Interviewer: How does a nanobody grip a surface where oily helical side chains lie among hydroxyl groups and acids? Covering the first sheds water favorably, but burying the others costs energy unless they find partners. That is the problem posed by our target, an anti-sigma factor antagonist from Umezawaea.

The target sequence is: MEYPEFAVDERRQAGCAVVVVRGDVDSDTAPDVWVVARQALESKPVSLVVDCTGVTFFGSTGISLLLELSGVCREQGLPFRLVADTKTVLRPLEVMDLLREFVIVRDVAEAC

The starting nanobody is: QVQLVESGGGPVEAGGSLRLSCAASGRTSNIIAMAWFRQAPGKEREFLSVLFLKRGFISIADSVKGRFTMSRDPAKITVYLQMNGLKPEDTAVYYCAATSPVDDDDDDGNEVYADWGQGTQVTVSS

The two are predicted to dock like this:
């Protein structure tokens, strides 16, 4: 019996650093997303984009991670964009009244 | 498991102020965020504010922004709701809620808050 595979990768698109996340975002996996995103910022991208369209679980841990990354980007004067189009990610943000805290778009092309 | 106990409710005159407290006990090391809600008779439960413990990020619902503020005790897992300029429409049972790090079987995201207090009554008279 195998569990769904978690993965996080960085891609570059039009000068944006795009952190693509797949699988469950929880206390065991959120640190991996953090590390990849912080490494991506070292190359001084024009913006940071977190693509959550492949995320299969998202809750307060994931939201806390996004708030921290957004804060880091704000300190650097860098745009932060969230790509999300599923109830899995959008509903927890809505329940916690945090949809308005993020620039949310439906695909990466709109984020860059 | 986390136990949440609200306190500080009671009667207050319109225009007055109250400070509610919510003390968390039990397995509190797993709490990511704590929130305040209220429910007036015959109405749906209304979100008021949330505080994320790690960095102290706070968001306040637009309906009470400017009158209500949220804070925490830096030394313990206790959050506060300062309510100023109270109106009769603020009459409700006020609830504290805390998140869980894992939310299994959530089909629509409504179970982000795993633990709830029993509530404290706030009654605002004219």
């Amino acid at each position: 019996m195998e569990y769904p595979e978690f993965a996080v990768d960085e891609r570059r698109q039009a000068g944006c650093a795009v952190v693509v996340v797949r699988g469950d975002v929880d206390s065991d996996t959120a640190p991996d997303v953090w590390v990849v995103a912080r490494q991506a910022l070292e190359s001084k991208p024009v913006s940071l984009v977190v693509d959550c369209t492949g995320v299969t679980f998202f809750g307060s841990t994931g939201i806390s991670l996004l708030l921290e990354l957004s804060g880091v980007c704000r300190e650097q004067g860098l745009p932060f964009r969230l790509v999300a189009d599923t109830k899995t990610v959008l509903r927890p943000l809505e329940v916690m009244d945090l949809l308005r805290e993020f620039v949310i778009v439906r695909d990466v092309a709109e984020a860059c | 498991q986390v136990q949440l106990v609200e306190s500080g409710g009671g009667p207050v005159e319109a225009g007055g102020s109250l400070r509610l407290s919510c003390a968390a006990s039990g397995r509190t090391s797993n709490i990511i965020a704590m929130a305040w809600f209220r429910q007036a008779p015959g109405k749906e439960r209304e979100f008021l504010s949330v505080l994320f413990l790690k960095r102290g990020f706070i968001s306040i619902a637009d309906s009470v922004k400017g009158r209500f503020t949220m804070s925490r005790d830096p030394a313990k897992i206790t959050v506060y709701l300062q309510m100023n300029g109270l109106k009769p429409e603020d009459t409700a049972v006020y609830y504290c809620a805390a998140t869980s790090p894992v939310d299994d079987d959530d089909d629509d995201g409504n179970e982000v808050y795993a633990d709830w207090g029993q509530g404290t009554q706030v009654t605002v008279s004219s």

Designer: Every structure and binding effect here comes from computation, and none from measurement at the bench. Numbering runs sequentially along each chain, with no antibody scheme. Substitutions are always in the binder, and each round starts from the template, the best design so far.

Interviewer: What comes of the first round, Thr99→Ser + Val112→Leu in the CDR3 loop?

Designer: Predicted affinity rises, and both enter the template. Thr99 rests against target Ser60, whereas Ser99 hydrogen-bonds to it. The longer Leu112 keeps valine's contacts with target Pro92, Val95 and Met96 and also reaches Gly59. Either substitution could account for the gain.

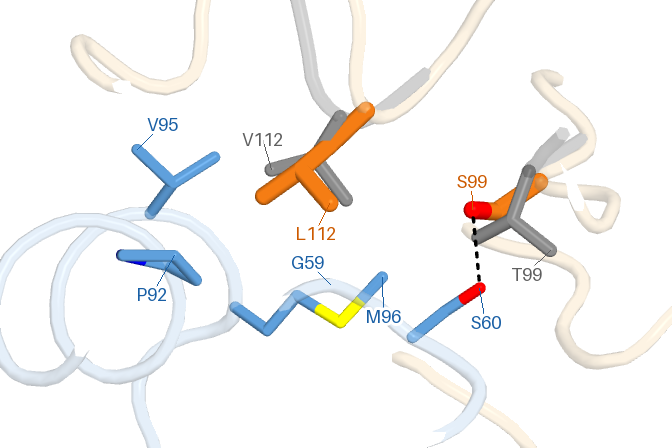
Val112→Leu + Thr99→Ser, with old side chains in gray, new ones in orange, and target Gly59, Ser60, Pro92, Val95 and Met96 in blue. Only one of the repeated predictions is pictured each time, with dashes for its possible hydrogen bonds; some don't hold up in repeat predictions, and the text doesn't count them.

Interviewer: And Gly109→Glu + Leu112→Val + Tyr113→Ile, in the same loop?

Designer: Predicted binding is greatly reduced. The nanobody sits differently, Val112 and Ile113 lose their predecessors' packing against target Met96, and Glu109 only grazes target Phe57. The smaller side chains at 112 and 113 may leave the nonpolar patch poorly covered.

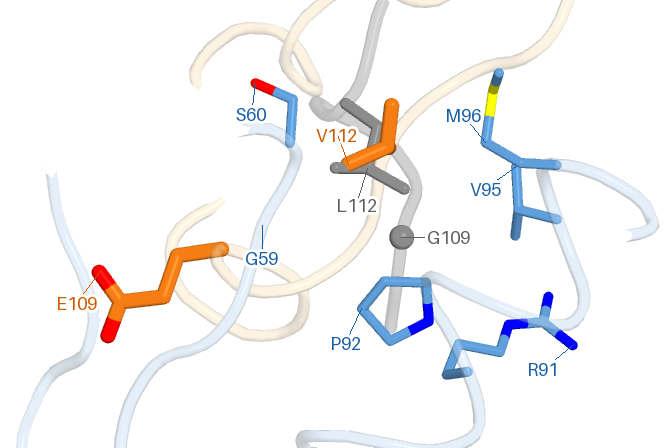
Leu112→Val + Gly109→Glu beside target Arg91, Pro92, Val95 and Met96.

Interviewer: What about Phe52→Tyr + Ser99→Phe + Asp108→Tyr?

Designer: The calculation strongly disfavors it. In the template, CDR2's Phe52 lies against target Ile63, Ser64, Leu67, Met96 and Leu98. A hydroxyl may suit that oily surface poorly, and Phe99 cannot make serine's hydrogen bond, but no reliable complex emerges to confirm either idea.

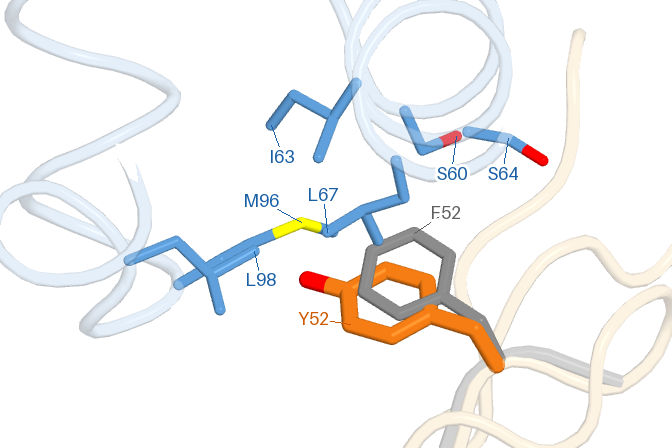
Phe52→Tyr overlaid on the template's pose, near target Ile63, Leu67, Met96 and Leu98.

Interviewer: Round four is Phe52→Leu + Ser100→Thr + Asp107→Ser.

Designer: Predicted affinity falls steeply, with no convincing placement on the target. Binder Ser100 and Asp107 make little or no contact beforehand, so I suspect the loss of the broad ring at 52.

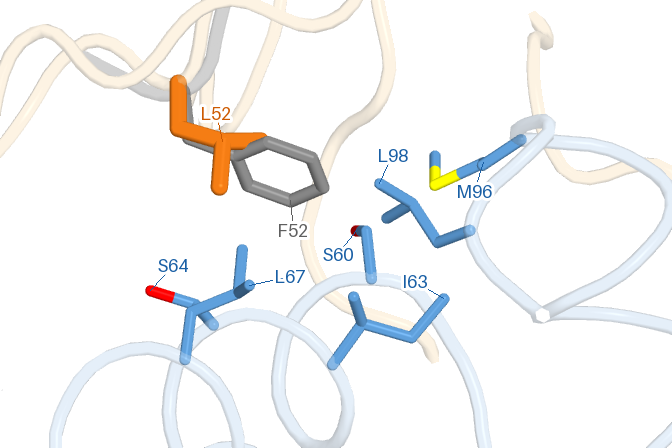
Phe52→Leu on the template's pose, among target Ile63, Leu67, Met96 and Leu98.

Interviewer: How does Phe52→Ile + Arg55→Asn + Ser99→Asn + Ser100→Gly fare?

Designer: It is predicted to be very harmful, and the binding geometry is uncertain. It alters the ring, the CDR2 arginine touching target Glu68 and the partner of target Ser60 all at once, so blame cannot be assigned.

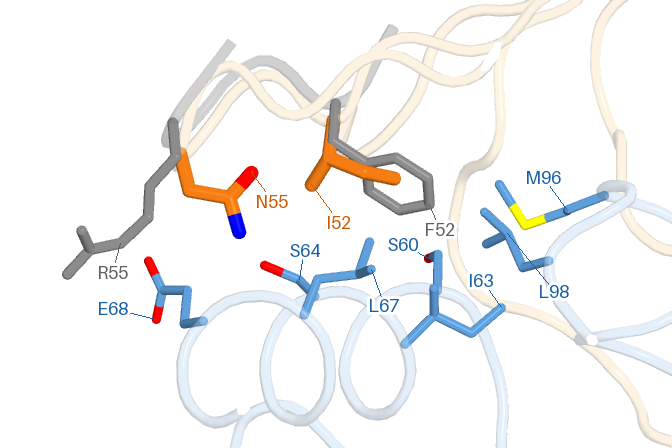
Phe52→Ile + Arg55→Asn with target Ile63, Leu67, Glu68 and Met96.

Interviewer: And Phe52→Lys + Arg55→Asn + Phe57→Val, all in CDR2?

Designer: Predicted binding is sharply reduced, leaving no dependable structure. The template's Phe57 covers target Leu67, Leu98 and Glu101, close to the surface under binder Phe52. Putting lysine's charge into that largely nonpolar site is a plausible cost.

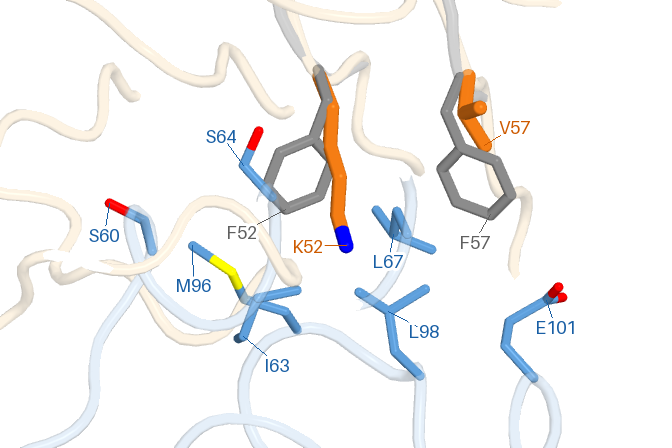
Phe52→Lys + Phe57→Val on the template's pose, facing target Leu67, Met96, Leu98 and Glu101.

Interviewer: What happens with Asp107→Gln + Asp108→Leu in CDR3?

Designer: Predicted affinity falls. Asp108 lies against target Arg91, which Leu108 hardly reaches, while position 107 has no lasting contact either way. An acid probably suits that positively charged neighbor better.

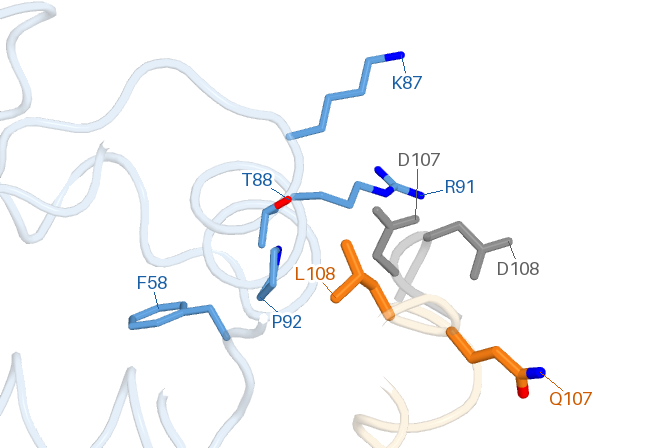
Asp108→Leu + Asp107→Gln near target Lys87, Thr88 and Arg91, with the template laid onto the new pose.

Interviewer: Round eight combines Phe52→Ile + Arg55→Lys + Phe57→Val + Asp107→Gln.

Designer: It is heavily disfavored by the calculation, which finds no trustworthy arrangement. Lysine preserves the charge at 55, but CDR2 gives up both rings that touch target Leu67, and smaller branched side chains may not fill the space.

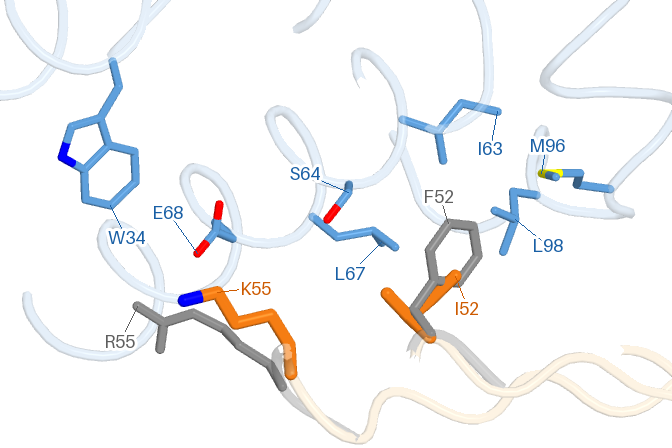
Phe52→Ile + Arg55→Lys on the template's pose, beside target Ile63, Leu67 and Glu68.

Interviewer: What of Ile32→Leu + Ser59→Gly + Asp104→His + Asp107→Leu?

Designer: Predicted affinity falls a long way, and the complex is unresolved. Of the original residues, only CDR1's Ile32 makes firm contact, with target Ser60 and Thr61. The contacts do not readily explain so large a loss.

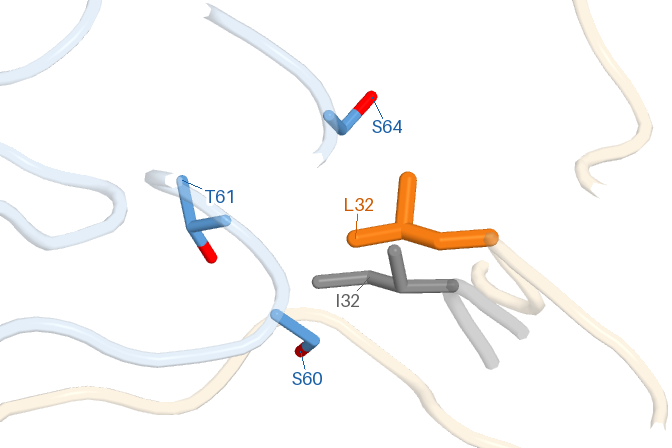
Ile32→Leu next to target Ser60, Thr61 and Ser64.

Interviewer: Next comes Phe57→Val + Pro101→Ser + Tyr113→Phe.

Designer: Predicted binding is improved, and all three are carried forward. Val57 keeps target Leu67 but releases Leu98 and Glu101. Ser101 gains a backbone hydrogen bond with target Ser27, and Phe113 stays on target Met96. Binder Val50 now touches that methionine too, and binder Ser59 bonds to its backbone, so the benefit may come from the interface resettling.

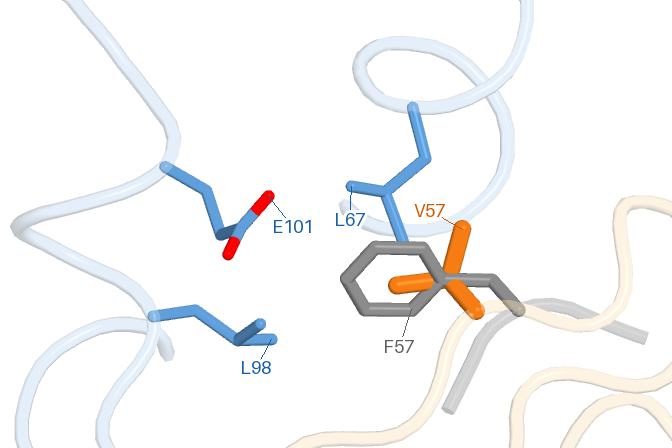
Phe57→Val with target Leu67, Leu98 and Glu101.

Interviewer: And Lys54→Tyr + Ser59→Leu + Asp105→Asn + Leu112→Ala?

Designer: That set is predicted to be severely harmful, with no credible docking. It removes Lys54's salt bridge to target Glu68, Ser59's hydrogen-bonding hydroxyl, and most of the side chain covering target Pro92, Val95 and Met96. Any of these could matter.

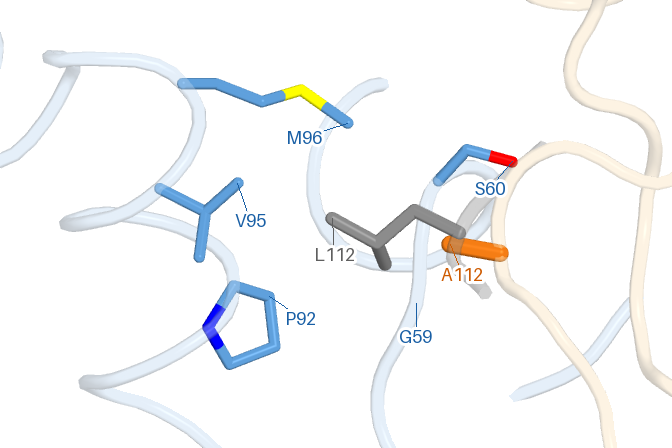
Leu112→Ala on the template's pose, opposite target Gly59, Pro92, Val95 and Met96.

Interviewer: Round twelve brings Arg55→Pro + Val102→Pro + Asp105→Lys + Asp106→Gly.

Designer: The calculation favors it, making this the template. Asp105 only brushes target Phe57, whereas Lys105 lies against it and forms salt bridges with target Asp24 and Asp26. Pro55 sits on target Leu67 and Glu68, while Pro102 and Gly106 make little or no contact. The salt bridges from binder 54 and 55 to target Glu68 and Glu75 are lost. Charge reversal at 105 is an attractive explanation, though it is not isolated.

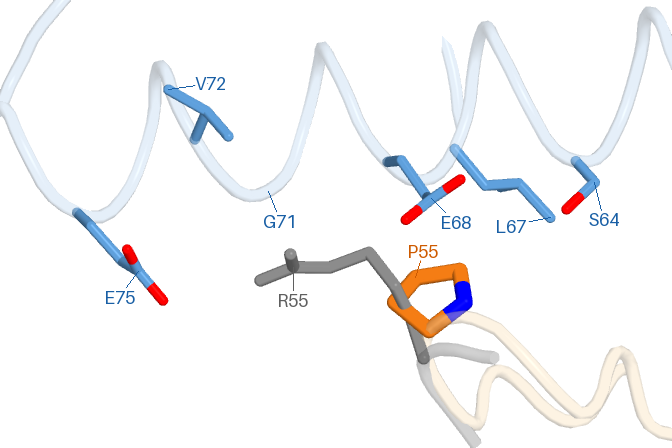
Arg55→Pro alongside target Leu67, Glu68, Gly71 and Glu75.

Interviewer: What does Ile32→Val + Ser101→Lys + Phe113→Tyr do?

Designer: Predicted binding is essentially unchanged, so the template stays. Val32 keeps target Ser60 but loses Thr61, Lys101 leans on target Ser27, and Tyr113 still covers target Met96. Either ring seems acceptable at 113.

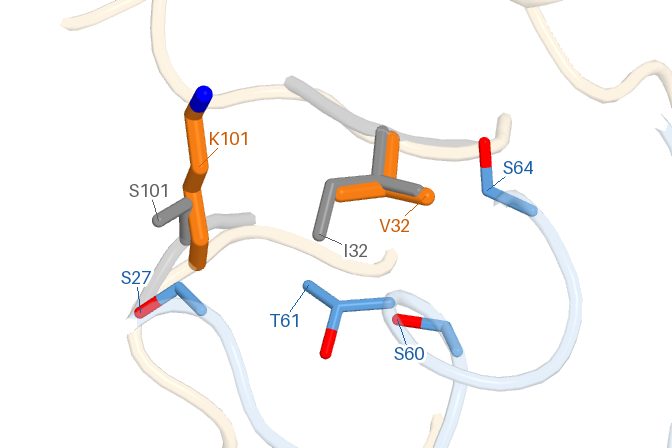
Ile32→Val + Ser101→Lys near target Ser27, Ser60 and Thr61.

Interviewer: How about Val50→Tyr + Phe52→Thr + Asp103→Val?

Designer: Predicted affinity falls sharply, and no clear binding mode remains. Tyrosine may crowd target Met96 where Val50 fits, threonine offers far less surface than Phe52, and valine lacks the carboxylate with which Asp103 can hydrogen-bond to target Ser60 and Thr61.

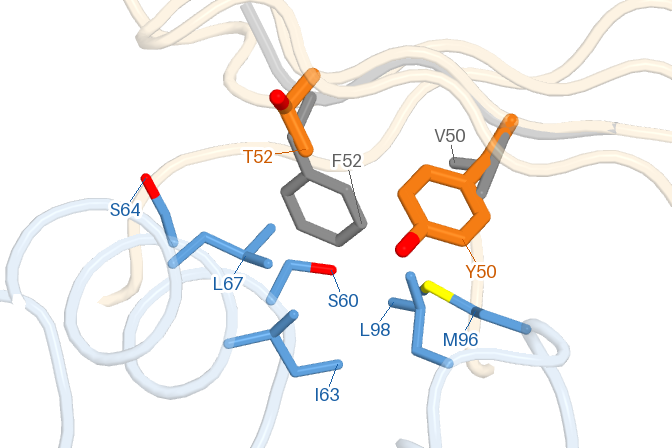
Phe52→Thr + Val50→Tyr on the template's pose, by target Ile63, Leu67, Met96 and Leu98.

Interviewer: Round fifteen is Phe52→Met + Pro55→Leu + Leu112→Ile + Phe113→Ile.

Designer: It is strongly disfavored by the calculation, and the nanobody shifts. Met52 loses target Ser60, Met96 and Leu98, Leu55 loses target Leu67, and Ile113 scarcely meets target Met96. Ile112 retains leucine's partners, which points suspicion toward the other substitutions.

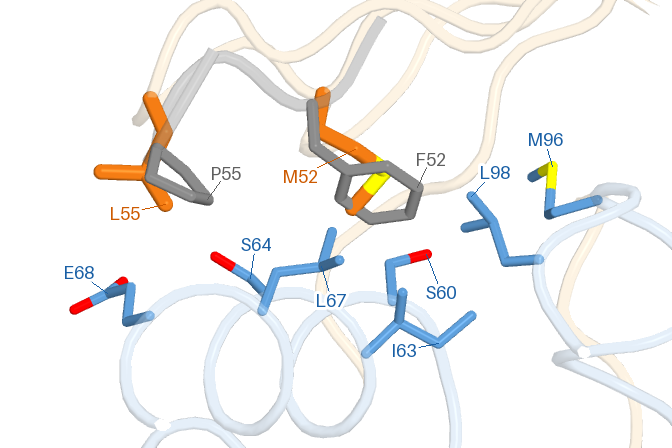
Phe52→Met + Pro55→Leu with target Ser60, Leu67, Glu68, Met96 and Leu98.

Interviewer: And Phe52→Tyr + Lys54→Arg + Ser59→Lys + Lys105→Arg?

Designer: Predicted binding is much reduced, although Arg105 keeps its salt bridges and Arg54 adds one to target Glu68. Tyr52 hydrogen-bonds to target Ser60 but leaves Met96 and Leu98, and Lys59 loses the bond to target Met96's backbone. New polar contacts apparently do not repay those losses.

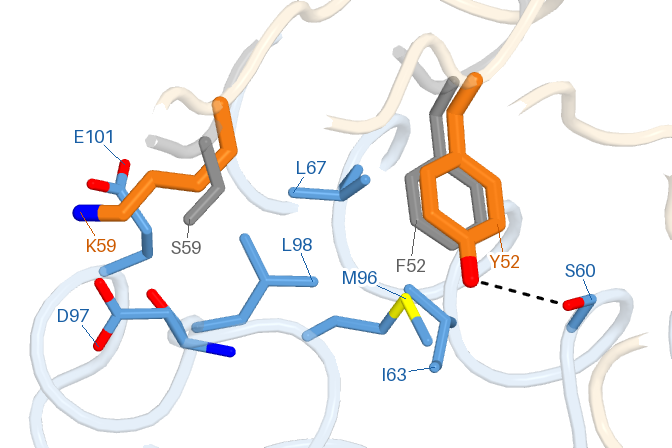
Phe52→Tyr + Ser59→Lys facing target Ser60, Met96, Asp97 and Leu98.

Interviewer: What follows from Val50→Ile + Phe113→Trp?

Designer: The pair is predicted to be harmful. Both larger residues still touch target Met96, but binder Leu112 comes away from target Val95. Extra bulk may disturb the neighboring fit.

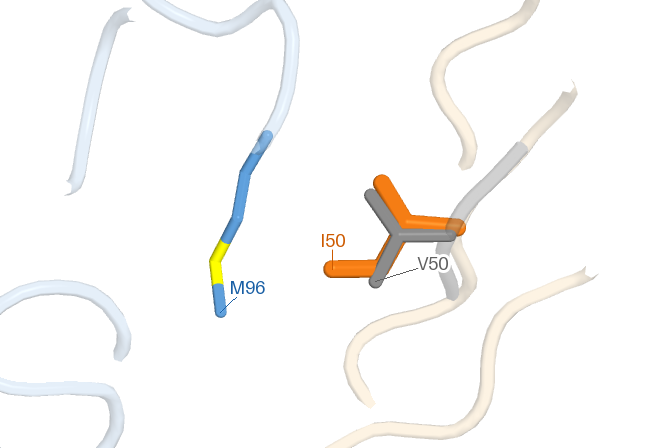
Val50→Ile beside target Met96.

Interviewer: And from Phe52→Met + Lys105→Thr + Phe113→Leu?

Designer: Predicted affinity falls greatly. Met52 again loses target Ser60 and Met96, although Leu113 keeps that methionine. Thr105 touches target Phe57 but cannot form salt bridges with target Asp24 and Asp26. Packing and charge pairing probably both suffer.

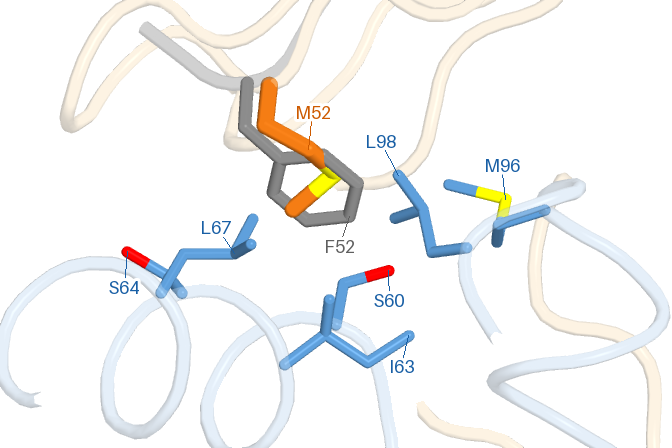
Phe52→Met among target Ser60, Ile63, Leu67, Met96 and Leu98.

Interviewer: What about Pro55→His + Ser59→His + Pro102→Thr?

Designer: It is predicted to be harmless but no better, so the template stands. His55 adds hydrogen bonding to target Ser64, His59 keeps a bond to target Asp97's backbone, and Thr102 has no stable contact. Meanwhile binder Lys54 loses its bond to target Ser64 and binder Phe52 leaves target Leu98, so gains and losses may cancel.

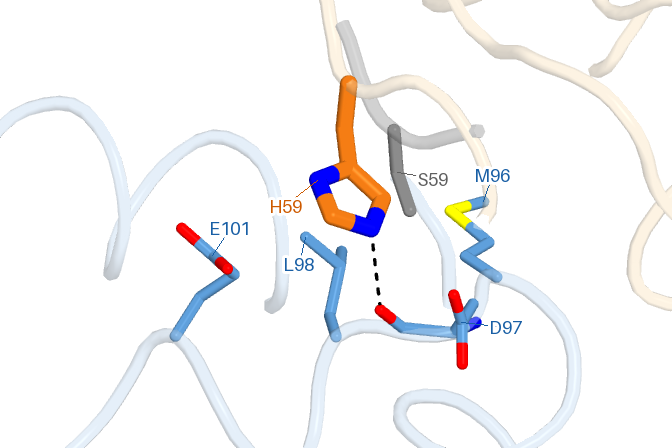
Ser59→His with target Met96, Asp97, Leu98 and Glu101.

Interviewer: Which design is best overall?

Designer: The one from round twelve, whose predicted binding is greatly improved over the start, with a confidently modelled interface. It carries Arg55→Pro + Phe57→Val + Thr99→Ser + Pro101→Ser + Val102→Pro + Asp105→Lys + Asp106→Gly + Val112→Leu + Tyr113→Phe.

Its sequence is: QVQLVESGGGPVEAGGSLRLSCAASGRTSNIIAMAWFRQAPGKEREFLSVLFLKPGVISIADSVKGRFTMSRDPAKITVYLQMNGLKPEDTAVYYCAASSSPDDKGDDGNELFADWGQGTQVTVSS

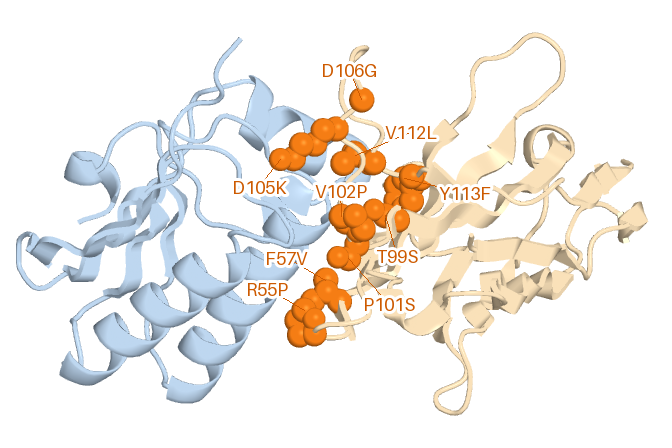
The whole final complex, with the target pale blue, the binder pale orange and side chains that differ from the start as orange spheres.

Interviewer: So what does this target want from a binder?

Designer: The predictions favor a closely fitted nonpolar center. Binder Phe52 spans target Ile63, Leu67, Met96 and Leu98, and every variant replacing it fares far worse, though always with other substitutions present. Around target Met96, the favored binder residues are valine at 50, leucine at 112, and phenylalanine or tyrosine at 113.

At the rim, they favor matched polar groups: binder Ser99 and Asp103 at target Ser60 and Thr61, a hydrogen-bond donor at binder 59 for the target backbone, and binder Lys105 beside target Asp24 and Asp26. Binder positions 55, 101 and 102 appear more tolerant. The calculations argue against shrinking the central side chains, enlarging 50 and 113 together, stripping both acids from 107 and 108, or trading central packing for extra polar contacts.